# Mutating a helical minibinder against a coil-containing viral protein

The starting design was a 64-residue minibinder that laid two helices across the strands and loops of its target, a coil-containing protein from unclassified Zobellviridae.

Target sequence, possibly one domain of the protein: MTDKKLEIVAGAPVKLINGDDLGTTEIKTGDFGMINSVVEVDGVEYVYYMPNGVFKSFVIKADRVEVLDDEAAKAAGIIELEDEQDAEVEA

Starting design: SPPPGMLSDAEMARVPLLFYLIAKEATELGKEHLIDEAIRMFNRAKTLSDYERVYDEIMAKINN

On helix 1 of the binder, V15 and P16 rested on target Y48, F19 on target Y46 and V59, Y20 on target V39 and V41, A23 on target V41, and T27 on target D42. On helix 2, I39 and F42 also covered target V59. Beyond them the interface turned polar: binder R40 formed a salt bridge with target D21, N43 hydrogen-bonded to the backbone of target L22 and V59, and R44 to that of target G23.

All structures and effects on binding described here were computed, not measured. Each mutant was made from the best design so far, called the template, and compared with it. Mutations always refer to the binder.

## 1. K24A/I39N

Predicted affinity was much lower for K24A/I39N, and the starting design remained the template. Binder I39 had packed against target Y46 and V59. Asparagine stayed against V59 and hydrogen-bonded to its backbone, but lost Y46, while binder R44 let go of target G23. Position 24 only grazed target V41 before and after. The likelier cause was therefore a polar amide replacing hydrocarbon in a hydrophobic patch.

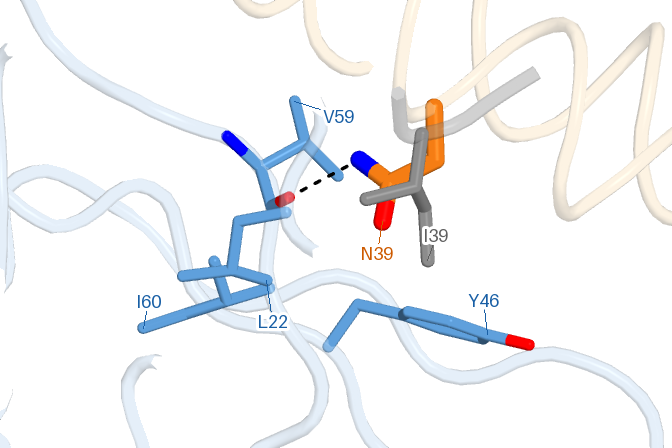
I39N beside target L22, Y46, V59 and I60, with the old side chain gray, the new one orange and target residues blue. The close-ups each come from a single predicted structure, whose polar contacts are dashed; the text follows the consensus of the predictions, so the two can differ.

## 2. P16L/F42W

P16L/F42W left predicted affinity about the same and was not kept. Leucine added target S37 to proline's contact with Y48. Tryptophan retained phenylalanine's packing on target V59 and also packed against and hydrogen-bonded to Y48, which binder M12 now touched too. Extra contacts alone did not guarantee a gain.

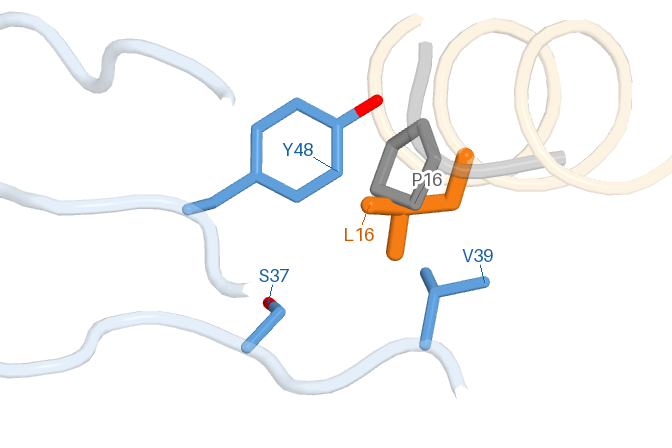
P16L with target S37, V39 and Y48.

## 3. A23G/T27S

With A23G/T27S, predicted affinity was essentially unchanged, so the template stood. Each mutation removed a methyl group from helix 1. Glycine barely reached target V41, on which alanine had packed, while serine kept threonine's contact with target D42. Neither methyl appeared essential, although opposing effects could have canceled.

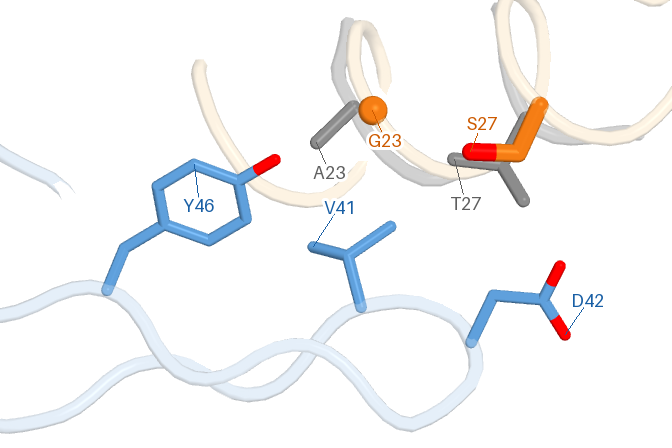
T27S and A23G near target V41, D42 and Y46.

## 4. I39V/R40Y

The I39V/R40Y mutant had lower predicted affinity and was set aside. Valine, one carbon shorter than isoleucine, only brushed target L22, Y46 and V59. Tyrosine lay along target D21, L22 and G23 as arginine had, but lacked the charge for a salt bridge with D21. Either loss on helix 2 could have explained the decline.

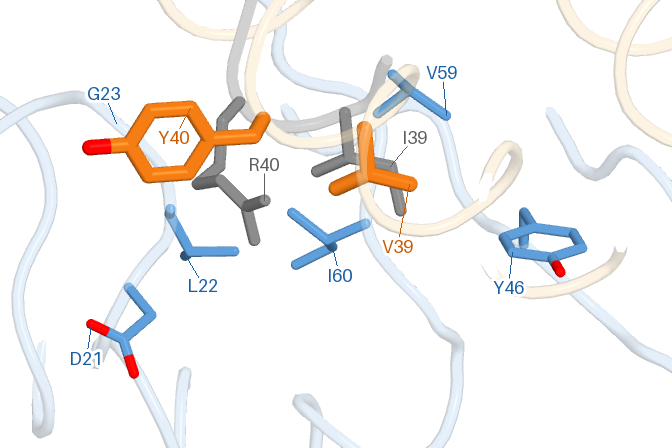
R40Y and I39V with target D21, L22, G23, Y46 and V59.

## 5. P16I/K46N

Predicted affinity rose with P16I/K46N, which became the template. Isoleucine packed on target Y48 as proline had, and binder M12 joined it there. In the loop after helix 2, N46 hydrogen-bonded to target K56, which the original lysine had scarcely touched. Removing a positive charge near another may have helped, as may a larger hydrophobic side chain at 16, but the two were not separated.

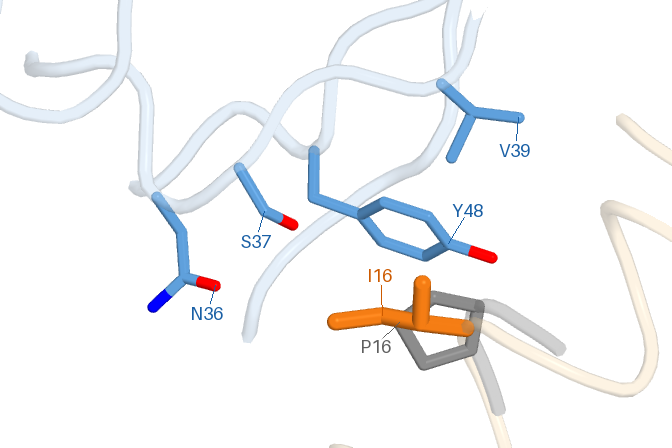
P16I beside target N36, S37, V39 and Y48.

## 6. A23G/T47E

A23G/T47E gave higher predicted affinity, and both mutations were carried forward. Glycine again gave up most of alanine's contact with target V41, and loop position 47 made no lasting target contact as either threonine or glutamate. The contacts did not explain the gain. Because A23G had been neutral in mutant 3, with another partner and template, it could not be credited alone.

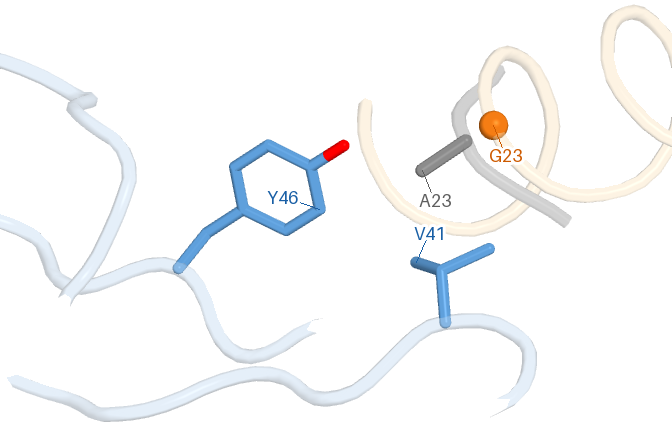
A23G near target V41 and Y46.

## 7. I16Y/R40N

For I16Y/R40N, predicted affinity was lower, and the template was retained. In this template, binder I16 spanned target S37, V39 and Y48; tyrosine lost V39. Asparagine at 40 hydrogen-bonded to the backbone of target G23 but no longer reached D21. As in mutant 4, a decline accompanied loss of the salt bridge, though again alongside a second change.

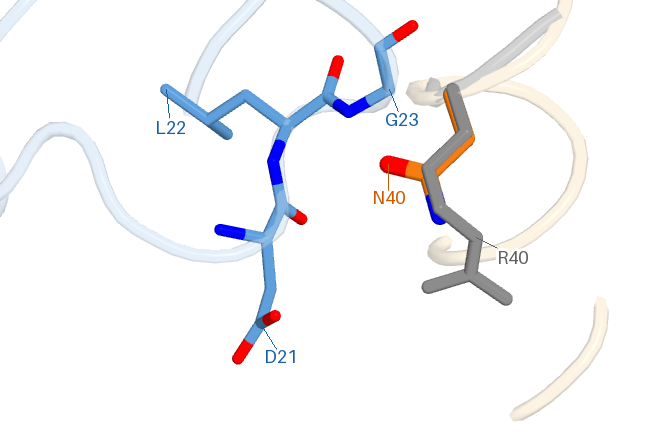
R40N with target D21, L22 and G23.

## 8. F19Y/I39V

Predicted affinity fell sharply with F19Y/I39V, and the mutant was dropped. Binder F19 and I39 had shared target Y46 and V59, but the mutant could not be placed reliably on the target, so its contacts were unknown. Adding a hydroxyl to one side chain while shortening its neighbor plausibly disrupted a closely fitted hydrophobic cluster.

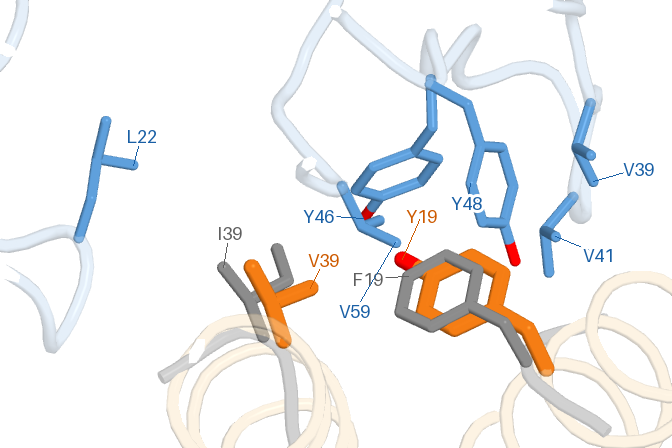
F19Y and I39V among target L22, V39, V41, Y46, Y48 and V59.

## 9. I16P/G23A

I16P/G23A, which restored two starting residues, had lower predicted affinity and was not adopted. Proline touched only target Y48, giving up S37 and V39, and binder M12 lost Y48. Alanine regained its packing on target V41, and binder N46 recovered a hydrogen bond to target K56. The result suggested that I16, G23 or both had contributed to the earlier gains.

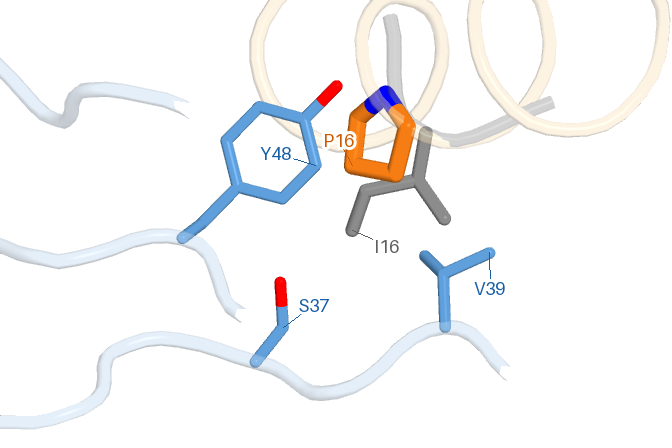
I16P with target S37, V39 and Y48.

## 10. V15M/R44F

Predicted affinity barely moved with V15M/R44F, leaving the template in place. Methionine packed on target Y48 as valine had. Phenylalanine lost arginine's packing and backbone hydrogen bond at target G23, merely skimming G23 and K56. The arginine thus seemed dispensable, unless methionine or a regained bond from binder N46 to target K56 compensated.

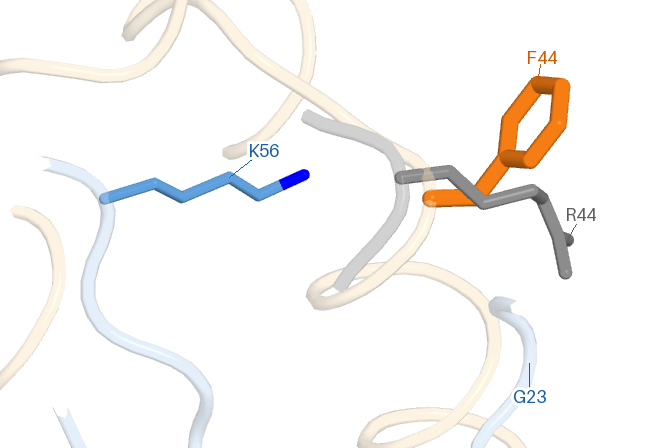
R44F near target G23 and K56.

## 11. P3A/E28K

The P3A/E28K mutant showed higher predicted affinity and became the template. In the N-terminal loop, alanine packed on target F55 just as proline had. Position 28, on helix 1, had no persistent target contact before or after. The contacts offered no explanation, although replacing a negative charge with a positive one might have suited this acidic target from a distance.

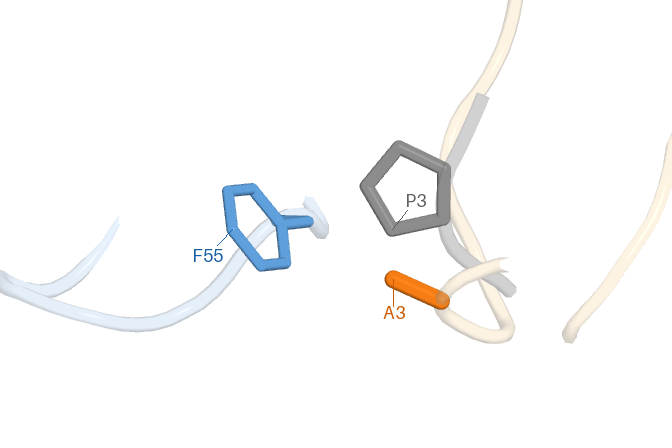
P3A beside target F55.

## 12. M12L/F19I

Predicted affinity was far lower for M12L/F19I, which was discarded. Leucine preserved methionine's contact with target Y48. Isoleucine at 19 kept target V59 but traded Y46 for Y48. Gains elsewhere, including a salt bridge from binder D36 to target K61, did not make up the difference. Taken with mutant 8, this suggested that position 19 needed the flat, nonpolar ring of phenylalanine.

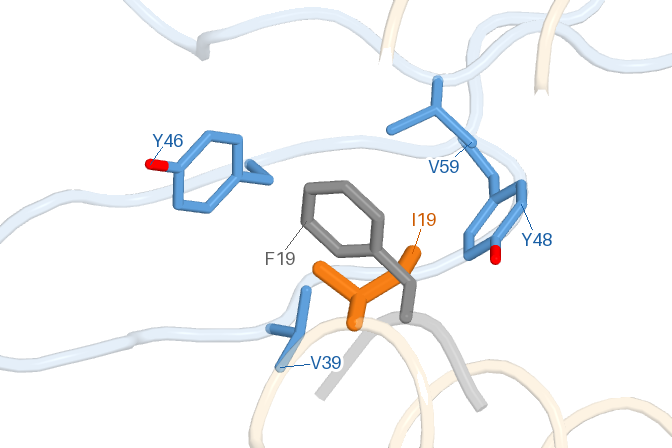
F19I with target V39, Y46, Y48 and V59.

## 13. I16W/N43S

With I16W/N43S, predicted affinity was lower, and the template stayed. Tryptophan spread widely over the target's strands and hydrogen-bonded to S37, but binder V15 lost target Y48 and binder Y20 shifted from target V39 to V41. Serine at 43 kept asparagine's hydrogen bonds to target L22 and K56 but lost the one to the V59 backbone. Crowding by the large ring or the shorter reach of serine could have been responsible.

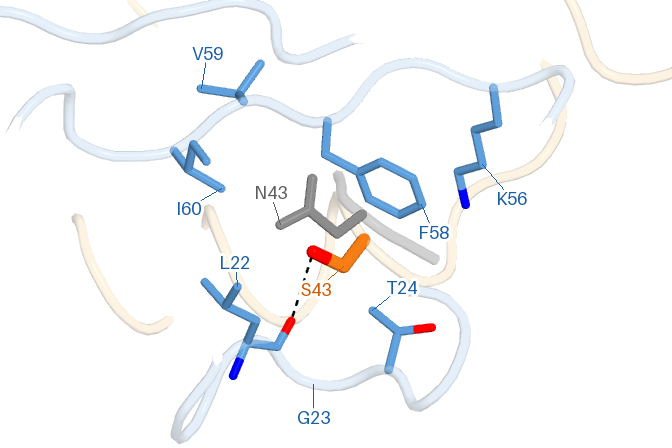
N43S with target L22, T24, K56, F58 and V59.

## 14. I16F/G23Y

I16F/G23Y had much lower predicted affinity and was not carried forward. Phenylalanine touched the same target residues as isoleucine, while tyrosine, unlike glycine, packed on target V41, D42 and Y46. Their binder neighbors lost contacts, however: F19 with target V59, Y20 with target V39, and K24 with target V41. The added bulk probably pushed helix 1 out of its close fit.

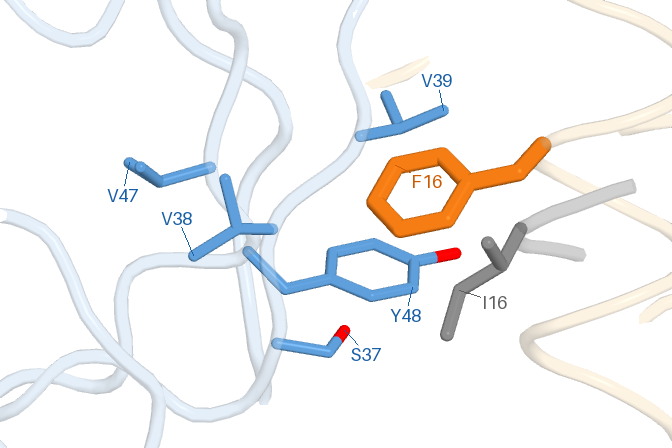
I16F beside target S37, V39 and Y48.

## 15. I16V/R44Y

Predicted affinity declined with I16V/R44Y, so the template was unchanged. Valine reached only target Y48, losing S37 and V39 as proline had. Tyrosine at 44 preserved both the packing and the backbone hydrogen bond at target G23. Since an aromatic residue there had been tolerated in mutant 10, the shorter side chain at 16 was the likelier cause.

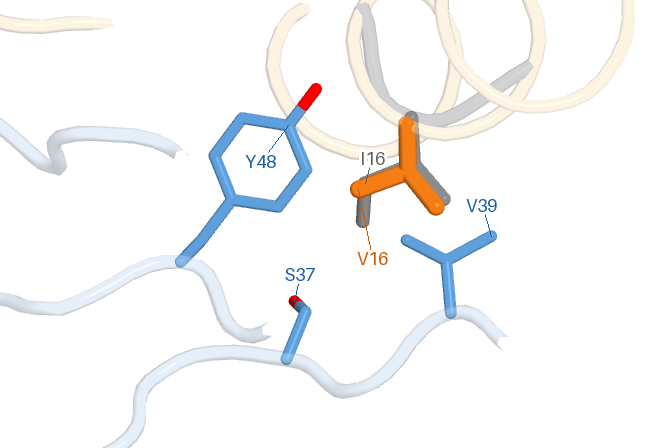
I16V with target S37, V39 and Y48.

## 16. F42E/A45G

F42E/A45G raised predicted affinity and became the template. Glutamate still packed on target V59 and added a hydrogen bond to Y48, a tyrosine whose hydroxyl suits a carboxylate partner. Loop residue G45 kept alanine's backbone hydrogen bond to target K56, and binder Y20 gained target V41. The new bond may have helped, but W42 had also bonded to Y48 without a net gain, so charge, size or glycine's flexibility may have mattered too.

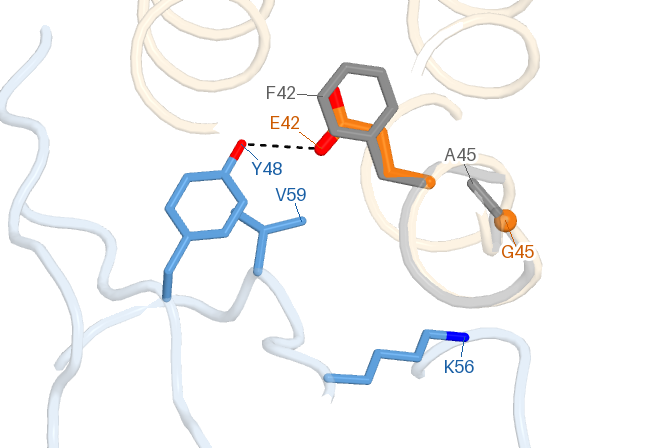
F42E and A45G with target Y48, K56 and V59.

## 17. I16L/K24R

Predicted affinity was about equal for I16L/K24R, and the template was kept. Leucine held target S37 and Y48 but lost V39, which binder F19 picked up. Binder K24 had by now packed on target V41 and D42 and formed a salt bridge with D42; arginine only grazed V41. That bridge appeared to matter little, and leucine seemed a workable substitute for isoleucine.

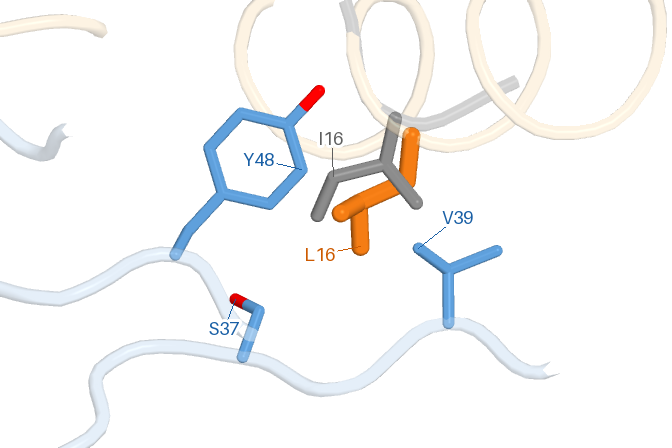
I16L beside target S37, V39 and Y48.

## The final design and what the target favored

The best design was mutant 16, which carried P3A, P16I, A23G, E28K, F42E, A45G, K46N and T47E. Its predicted affinity was much higher than that of the starting design, and its interface was modeled with confidence.

Final design: SPAPGMLSDAEMARVILLFYLIGKEATKLGKEHLIDEAIRMENRGNELSDYERVYDEIMAKINN

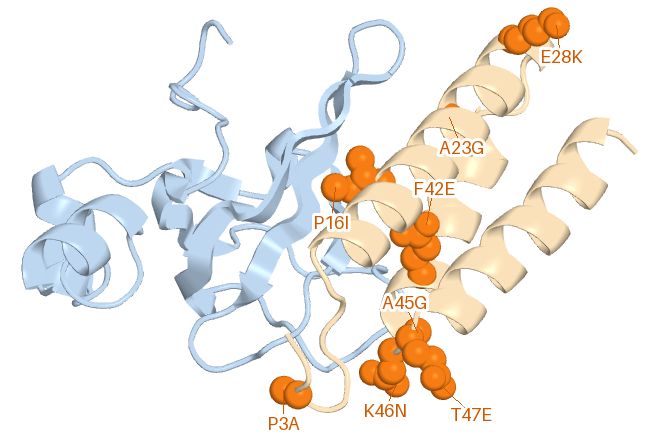
The final complex, with the target pale blue, the binder pale orange and side chains that differ from the start as orange spheres.

Because mutations came in pairs, preferences at single positions remained inferences. The predictions favored a closely fitted hydrophobic center, with binder F19 and I39 covering target Y46 and V59. At binder position 16 they favored a medium-sized aliphatic residue, isoleucine or leucine, against target S37 and Y48. Position 23, facing target V41, did best when small.

Around this center, the predictions favored polar partners: binder R40 for target D21, N43 for the backbone of target L22 and V59, and E42 for target Y48, with the backbone of binder residues 43 and 45 bonding to target K56. Binder positions 15, 24, 27 and 44 appeared more forgiving.

The changes to avoid, as judged by predicted affinity, were replacing F19, shortening I39 or making it polar, removing the charge of R40, shortening N43, placing proline or valine at 16, and crowding 16 or 23 with aromatic rings.